# A helical minibinder against the viral receptor CrmE

The starting design was a 68-residue minibinder directed at CrmE, a TNF-receptor-like protein from Oryzopoxvirus. All structures and binding effects described here were predicted by computation, and none was measured.

Target sequence: MYKYSNYILYLLILVTVARSSDSKCGVSEYYNKEHDICCRLCPAGSYAEQLCTKDNDTVCNQCPPNTFLSIPNYISSCLSCRGKCINDHVEDKPCTATSNRICKCKENKTCVLKTYDNSCRVCI

Starting binder sequence: DAEEKLKSKIKQFKKDIILHPIKVRKALNMPLSKEDQIKLLSDINENAYDKLMEVKDALQEYIESLQQ

A model of the two together, with the target as the first chain:
């Protein structure tokens, strides 16, 4: 029947469009172009020492001391934490594998300039 | 001493700045939630800024040491 032929063609078009509109990889994954595969990201607090292959998942290692990554990723090295809190600053939050160091002002000092993550840059 | 502190801060900045564009490129290519992408890109941006400011402060300290 002619109606069935048009219906089948329409369904094939919809399936093709749906496939072409999908991303290559799902949430919490990355596309490894070299091997044409999707792979899972390393968890927060770790970095990708080696990208995935057809036979092996991403090799993840914990961020070294004084470095961090706060979200799942496939980045090849961690970010260095902010330096130690000195002079008029004291540590509010420590550097951990998942979080940057946060400094605040000593008692009797007032913070006049903050970073986006609320570390104090200038105390007076 | 102030000179050694300055050299140390310059060394750390050089290490971080070489990797900065690579980390940004990878962050842009990840299928992250809006919240996670903002967090990651902000951390990368703040890392570069913080390390440069540490060099600036150490340089000022060294300059002051020469004026003594």
């Amino acid at each position: 029947m002619y109606k069935y032929s048009n219906y089948i063609l329409y369904l094939l078009i919809l399936v093709t469009v749906a496939r072409s509109s999908d991303s290559k990889c799902g949430v919490s994954e990355y596309y490894n172009k070299e091997h044409d595969i999707c792979c899972r990201l390393c968890p927060a607090g770790s970095y990708a020492e080696q990208l995935c292959t057809k036979d092996n998942d991403t090799v993840c290692n914990q961020c070294p001391p004084n470095t961090f990554l706060s979200i799942p990723n496939y980045i090849s090295s961690c970010l260095s934490c902010r330096g130690k809190c000195i002079n008029d600053h004291v540590e509010d939050k420590p550097c951990t594998a998942t979080s940057n160091r946060i400094c605040k002002c000593k008692e009797n000092k007032t913070c006049v300039l903050k970073t986006y993550d609320n570390s104090c840059r200038v105390c007076i | 001493d102030a000179e050694e502190k300055l050299k140390s801060k310059i060394k750390q900045f050089k290490k971080d700045i070489i990797l900065h564009p690579i980390k940004v490129r990878k962050a842009l290519n990840m299928p992250l939630s809006k919240e996670d992408q903002i967090k990651l890109l902000s951390d990368i941006n703040e890392n570069a800024y913080d390390k440069l400011m540490e060099v600036k402060d150490a340089l000022q300290e060294y300059i002051e040491s020469l004026q003594q």

The binder met the target with two helices and their connecting loop. From helix 1, Lys23 and Lys26 reached the target stretch between Tyr74 and Leu79, while the loop rested against target Glu29, Leu41, Ile71 and Tyr74. Helix 2 ran from target Ile71 past Tyr116 and Leu79 to a basic patch formed by Arg82 and Arg121.

## Charged side chains on the two helices

Trial 1 introduced p.Lys23Gln in helix 1, and predicted binding was essentially unchanged. The lysine had lain against target Ile75, Ser77 and Leu79, hydrogen bonding to Ser77 and the Cys78 backbone. Glutamine kept Ile75 and bonded to both the side chain and backbone of Ser77. A neutral polar group could apparently stand in for the charge, but the starting design remained the current lead.

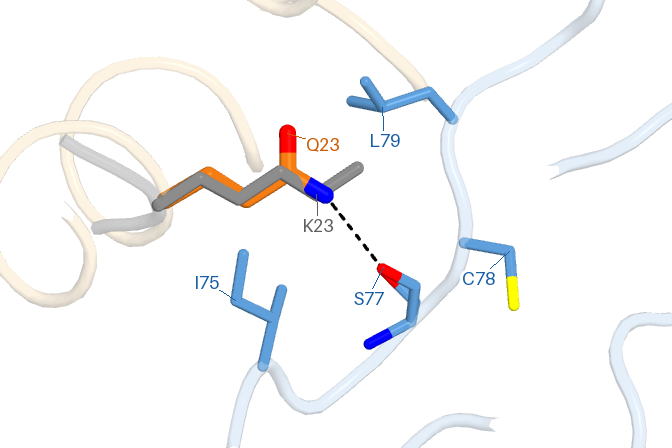
Close-up of p.Lys23Gln, with the old side chain in gray, the new one in orange, and target Ile75, Ser77, Cys78 and Leu79 in blue. Only one of the repeated predictions is pictured each time, with dashes for its possible hydrogen bonds; a bond that most other predictions lack is treated as absent in the text.

In trial 2, p.Glu46Lys in helix 2 reduced predicted binding. The glutamate had formed a salt bridge with target Arg82 and touched Thr115 and Tyr116. The lysine could not be placed reliably, so repulsion from the basic patch was only a plausible explanation.

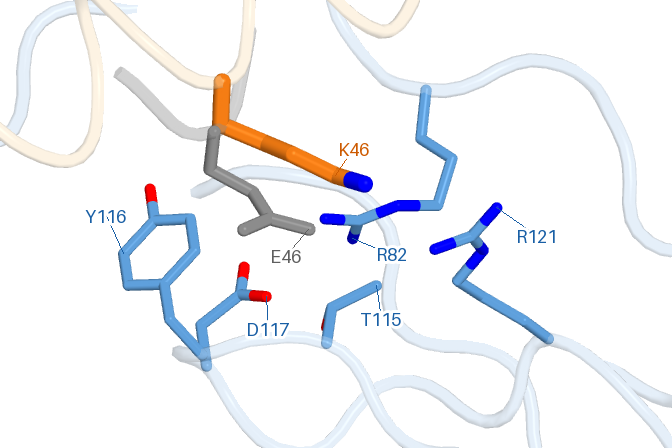
The p.Glu46Lys site with target Arg82, Thr115, Tyr116, Asp117 and Arg121.

Trial 3, p.Lys23Arg, ranked higher and became the current lead. Arginine preserved the hydrogen bonds to target Ser77 and the Cys78 backbone and stayed against Leu79, although packing with Ile75 and Ser77 dropped away, as did the salt bridge from binder Asp50 to target Arg82. Its broad guanidinium group may have offered better bonding geometry, but the contacts alone did not explain the gain.

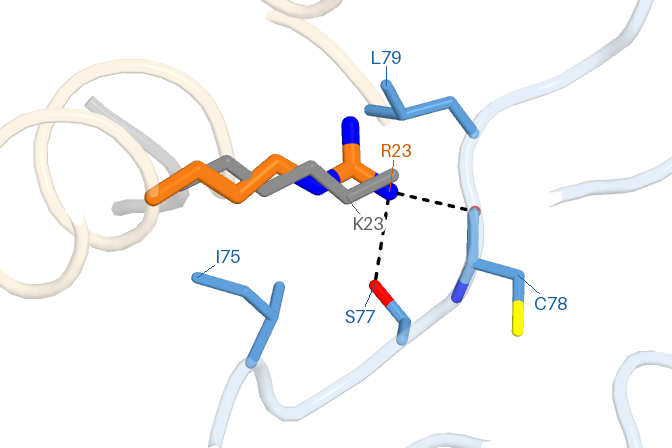
Mutation p.Lys23Arg beside target Ile75, Ser77, Cys78 and Leu79.

With p.Arg23Asp in trial 4, computed binding went down sharply. Aspartate touched target Ile75 and bonded to Ser76, giving up arginine's hold on Ser77, Cys78 and Leu79. Since glutamine had been tolerated, losing the positive charge was unlikely to be the whole cause. Aspartate is also short and acidic, and unlike lysine, glutamine and arginine, its side chain cannot donate hydrogen bonds.

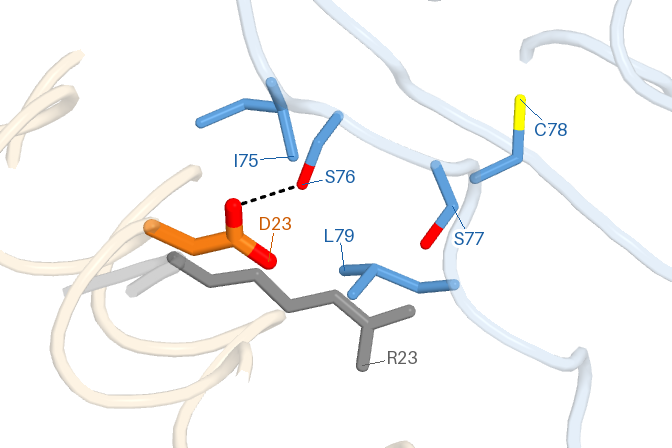
View of p.Arg23Asp and the target stretch from Ile75 to Leu79.

## The rim beside target Ser77

Trial 5 placed p.Leu19Ile in helix 1 and was predicted to be neutral. Both isomers only grazed target Ser77, so rearranging the same hydrophobic bulk seemed to matter little. Leucine was retained.

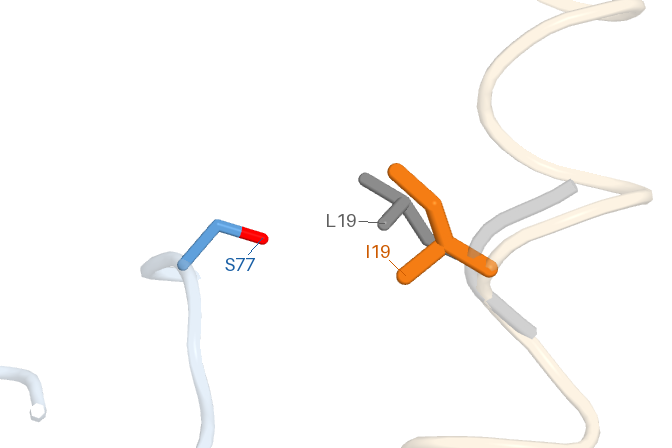
Mutation p.Leu19Ile next to target Ser77.

Trial 6 placed p.Leu19Ala at the same site, and predicted binding was improved, making this the current lead. Alanine also only grazed Ser77, and the differences lay elsewhere. Target Ser80 gained packing from binder Gln12 and a hydrogen bond from binder Asn47, while binder Asp50 recovered its salt bridge with target Arg82. Removing bulk at the rim may have let the helices settle more favorably.

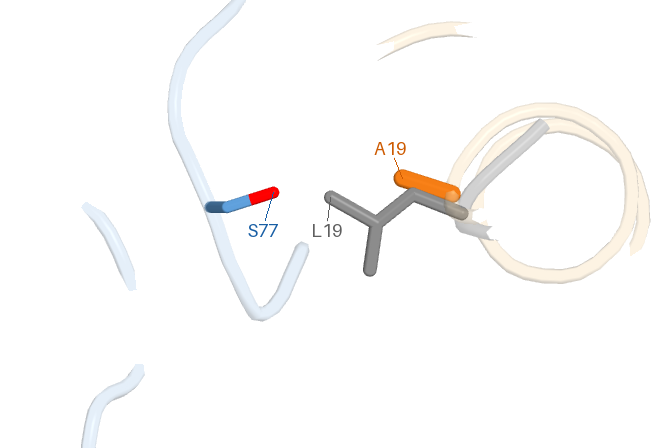
Mutation p.Leu19Ala next to target Ser77.

## Around target Ile71, Tyr74 and Ile75

The predicted effect of p.Lys26Tyr, in trial 7, was strongly negative. Like the lysine on helix 1, tyrosine lay against target Tyr74 and Ile75, but it lacked the hydrogen bond to the Tyr74 backbone. Binder Met30 and Pro31 also lost contact with target Leu41 and Glu29, respectively. The rigid ring probably both removed a useful polar contact and disturbed the adjoining loop.

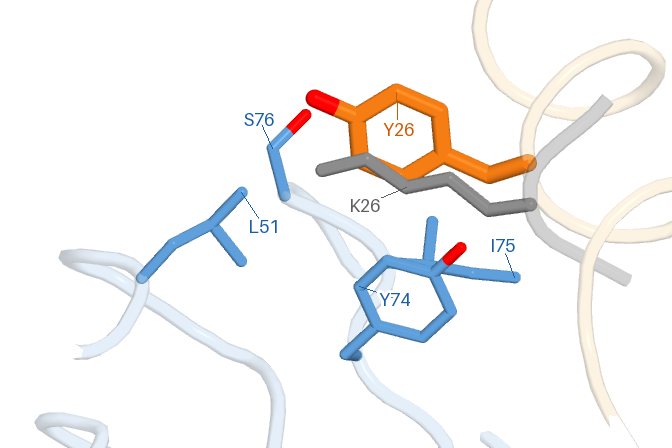
The p.Lys26Tyr site with target Leu51, Tyr74, Ile75 and Ser76.

Trial 8, p.Leu40Met in helix 2, ranked lower than the current lead. Methionine kept leucine's contact with target Ile71 and extended to Leu69, while binder Gln12 came away from target Ser80. The added reach may not have repaid the cost of ordering a more flexible side chain.

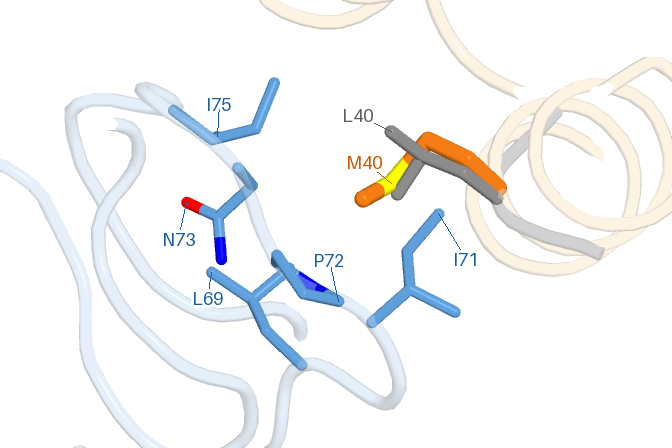
View of p.Leu40Met among target Leu69, Ile71, Pro72, Asn73 and Ile75.

In trial 9, p.Lys26Gln left predicted binding about the same and was not adopted. Glutamine maintained the packing against target Tyr74 and Ile75 and hydrogen bonded to the backbones of Tyr74 and Ser76. Its own backbone also bonded to Tyr74, although binder Asp43 lost its bond to target Tyr116. Set beside the tyrosine result, this suggested that a slender hydrogen bond donor mattered more than charge.

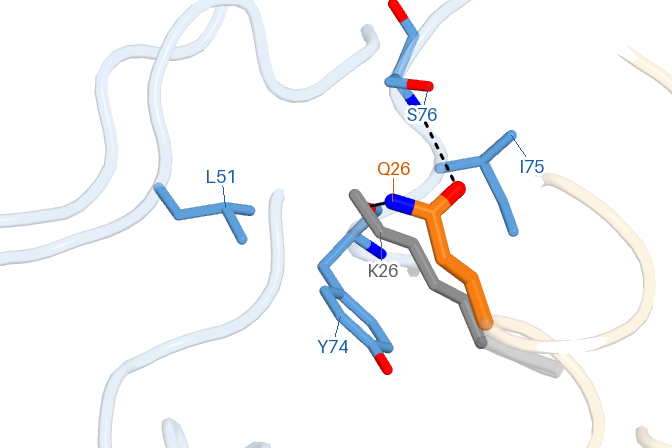
The p.Lys26Gln site with target Leu51, Tyr74, Ile75 and Ser76.

Trial 10 made the neighboring mutation p.Ala27Ile, which was predicted to be deleterious. Alanine had made no lasting contact, whereas isoleucine reached target Ile75. Binder Arg23, Glu46 and Lys51 gained hydrogen bonds, but binder Lys26 lost its packing against Ile75, and binder Asp43 its bond to target Tyr116. The branched side chain may have competed for a surface that was already well covered.

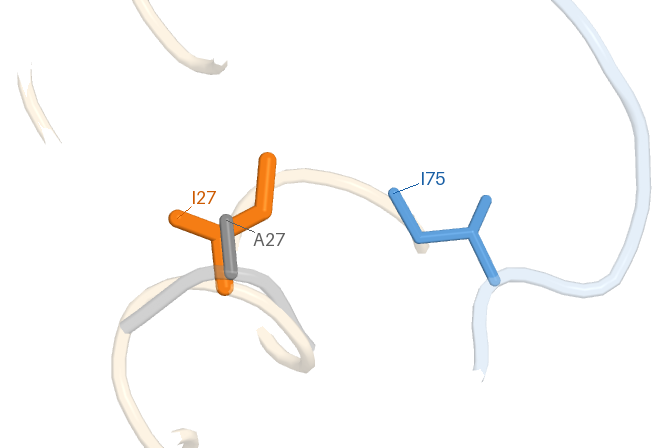
Close-up of p.Ala27Ile with target Ile75.

## Helix 2 over target Leu79 and Ser80

Computed binding went down with p.Asn47Gly in trial 11. Asparagine had rested on target Leu79 and bonded to both the backbone and side chain of Ser80, and glycine replaced none of this. Binder Gln12 and Asp16 also lost their contacts with Ser80, and binder Asp50 its packing against target Arg82. The amide appeared to organize a wider polar network, and glycine may also have loosened the helix.

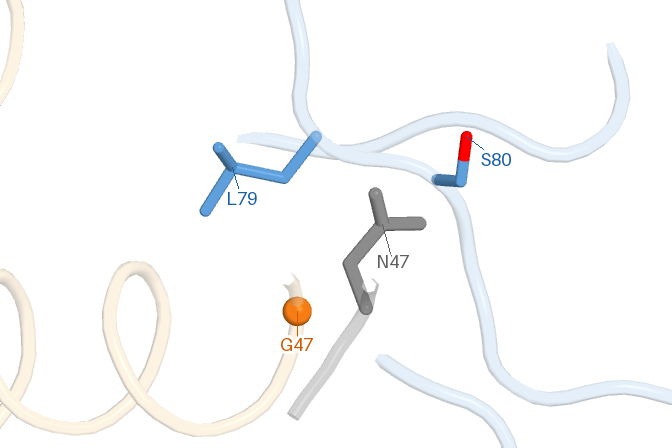
Mutation p.Asn47Gly beside target Leu79 and Ser80.

Trial 12 tested p.Asn47Leu, and predicted binding was greatly reduced. Leucine covered target Leu79 and Ser80 without hydrogen bonding. The same surrounding contacts disappeared as with glycine, though binder Glu46 now touched target Arg82. Burying the polar groups of Ser80 without a partner was probably costlier than leaving a gap.

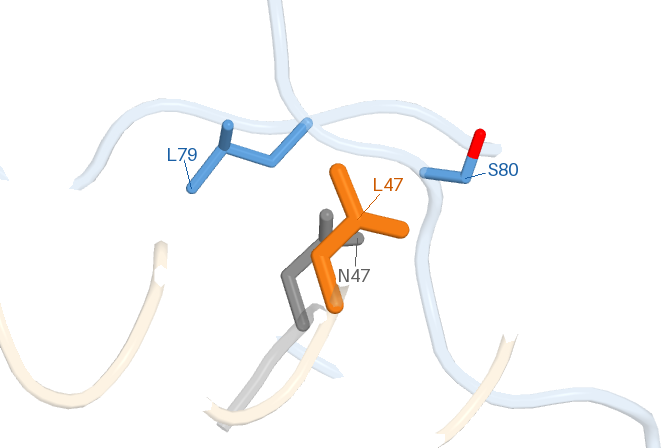
Mutation p.Asn47Leu beside target Leu79 and Ser80.

For p.Ile44Met, in trial 13, the predicted effect was neutral, and the current lead stood. Methionine kept the contact with target Leu79 and added Ile75, while binder Gln12 lost touch with target Ser80. Either hydrophobic side chain seemed adequate for this nonpolar patch.

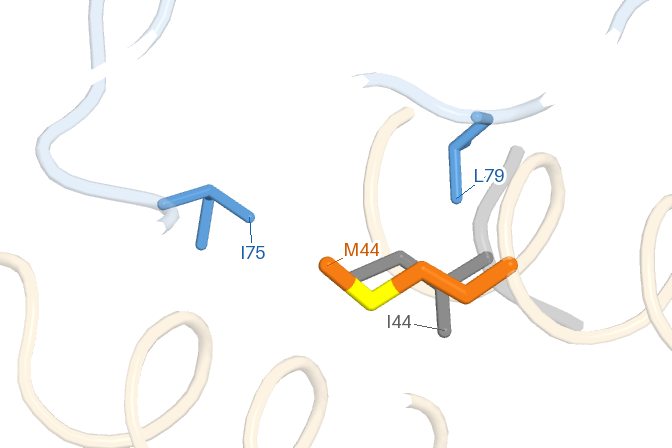
View of p.Ile44Met with target Ile75 and Leu79.

## The connecting loop and the interface edges

Trial 14 brought p.Pro31Gly into the loop, and computed binding went up, so this variant became the current lead. Proline had simply leaned on target Glu29. Glycine formed backbone-to-backbone hydrogen bonds with target Ser28 and Glu29, and binder Asn29 gained a bond to target Tyr74. Glycine has the backbone NH that proline lacks and far more torsional freedom, which probably let the two main chains pair.

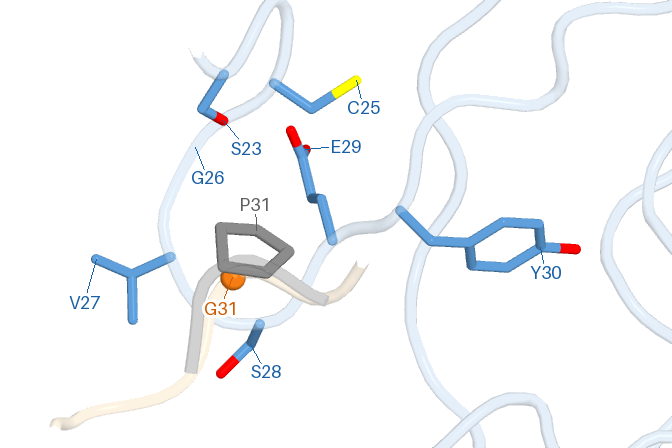
The p.Pro31Gly site with target Ser23 and the stretch from Cys25 to Tyr30.

In trial 15, p.Ser42Ile in helix 2 ranked about level with the current lead and was not kept. Isoleucine stayed against target Tyr116 and reached Tyr10, while binder Leu28 and Lys34 met target Thr16 and Val17. Binder Gln12 replaced Asp16 as a hydrogen bond partner of target Ser80, and binder Lys26 and Lys39 lost contacts with target Ile75 and Tyr116, respectively. Gains and losses apparently cancelled.

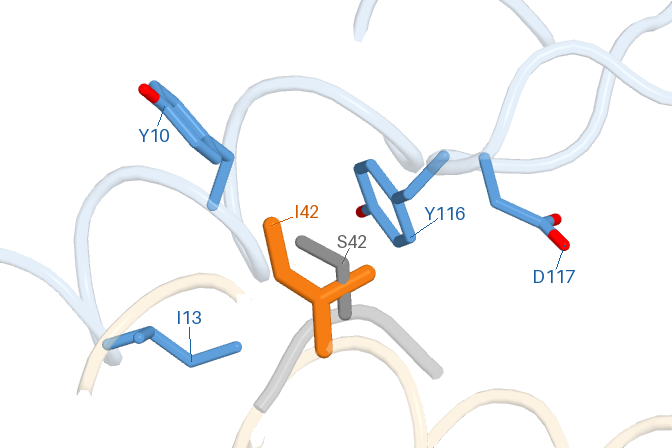
Close-up of p.Ser42Ile with target Tyr10, Ile13, Tyr116 and Asp117.

Trial 16, p.Asn29Trp at the end of helix 1, was predicted to be strongly deleterious. The hydrogen bond to target Tyr74 gave way to a glancing contact, and the binder shifted on the target. Binder His20 and Ile22 made new contacts, but binder Arg23 lost its grip on target Ile75, Ser77 and Cys78. Accommodating the large indole seemed to have dislodged an anchor further along the helix.

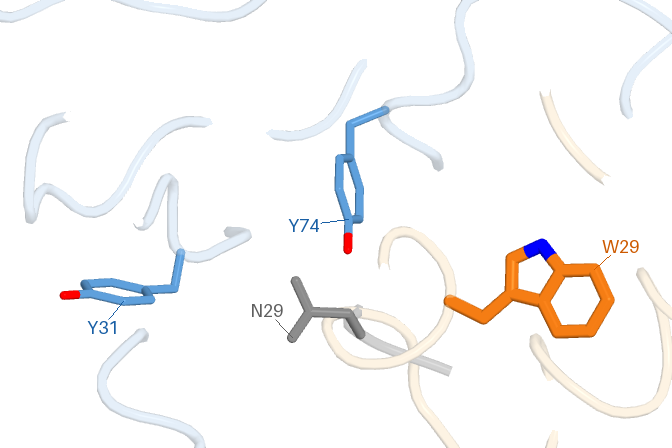
Mutation p.Asn29Trp near target Tyr31 and Tyr74.

Predicted binding was effectively unchanged by p.Met53Gln in trial 17, and methionine stayed. This helix 2 residue had only brushed target Arg121, and glutamine made no persistent contact, consistent with a peripheral position.

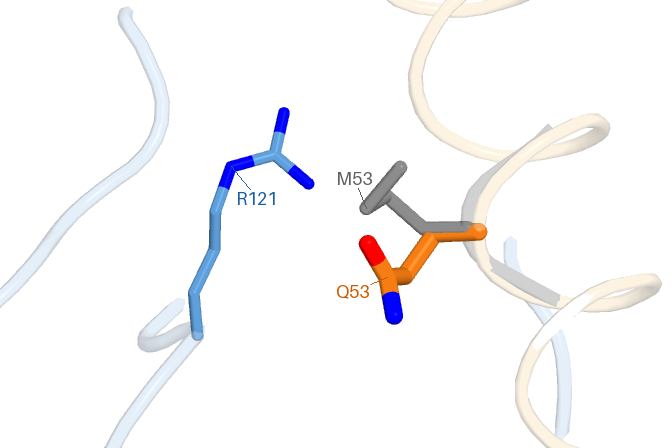
View of p.Met53Gln with target Arg121.

Trial 18, p.Asn29Thr, was predicted to be neutral and was not carried forward. Threonine preserved the hydrogen bond to target Tyr74, although binder Met30 slipped off target Ile75. Taken with the tryptophan result, this suggested that the site suited a small polar side chain.

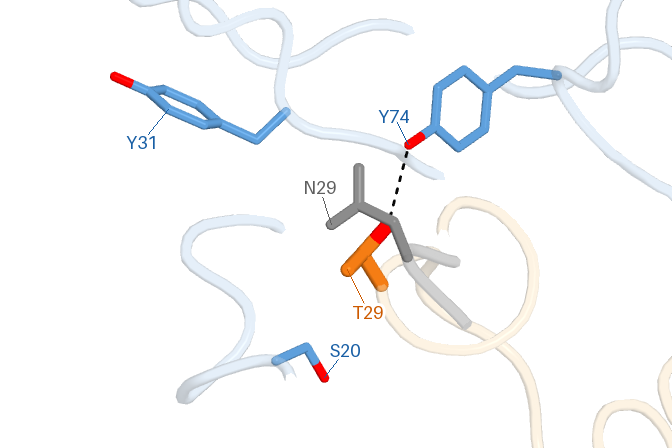
Mutation p.Asn29Thr near target Ser20, Tyr31 and Tyr74.

In trial 19, the loop mutation p.Leu32Met had a negative predicted effect. Both side chains lay against target Ile71. Binder Arg23 gained a bond to the target Ser77 backbone, while binder Lys39 lost its bond to target Tyr116. That loss or methionine's flexibility may have contributed, but the contacts gave no clear answer.

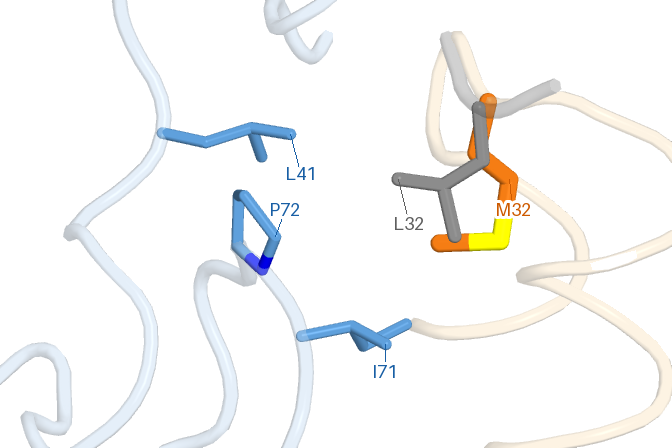
The p.Leu32Met site with target Leu41, Ile71 and Pro72.

## The interface as a whole

The best design was that of trial 14, combining p.Leu19Ala, p.Lys23Arg and p.Pro31Gly. It ranked far higher than the starting design, and its interface was predicted with confidence.

Final binder sequence: DAEEKLKSKIKQFKKDIIAHPIRVRKALNMGLSKEDQIKLLSDINENAYDKLMEVKDALQEYIESLQQ

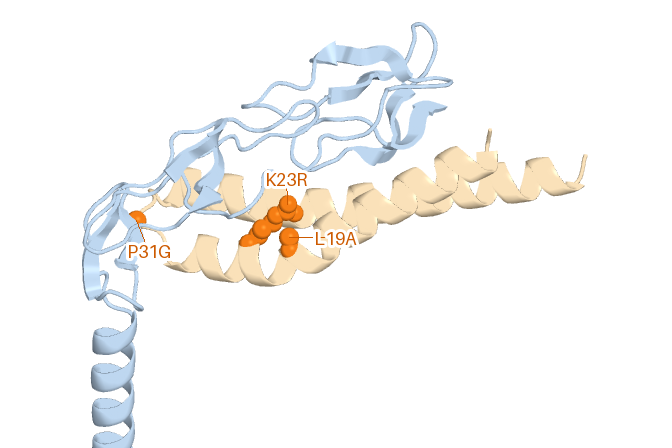
The whole final complex, with the target in pale blue, the binder in pale orange, and side chains that differ from the start as orange spheres.

Against CrmE, the predictions favored a binder that satisfied exposed backbone and serine groups. Binder position 23 called for a long hydrogen bond donor, preferably arginine, facing target Ser77 and Cys78, and position 47 for asparagine facing target Ser80. Lysine or glutamine suited position 26, and asparagine or threonine position 29, both beside target Tyr74. Glycine at 31 allowed backbone pairing, and a small alanine was preferred at 19 on the rim.

The models also favored binder leucines at 32 and 40 against target Ile71, and isoleucine or methionine at 44 over target Leu79. Acidic binder residues Glu46 and Asp50 complemented target Arg82 and Arg121, although only Glu46 was tested.

The predictions argued against aspartate at binder position 23, lysine at 46, bulky aromatics at 26 or 29, isoleucine at 27, methionine at 32 or 40, and glycine or leucine at 47. Extra hydrophobic contact did not by itself improve predicted binding.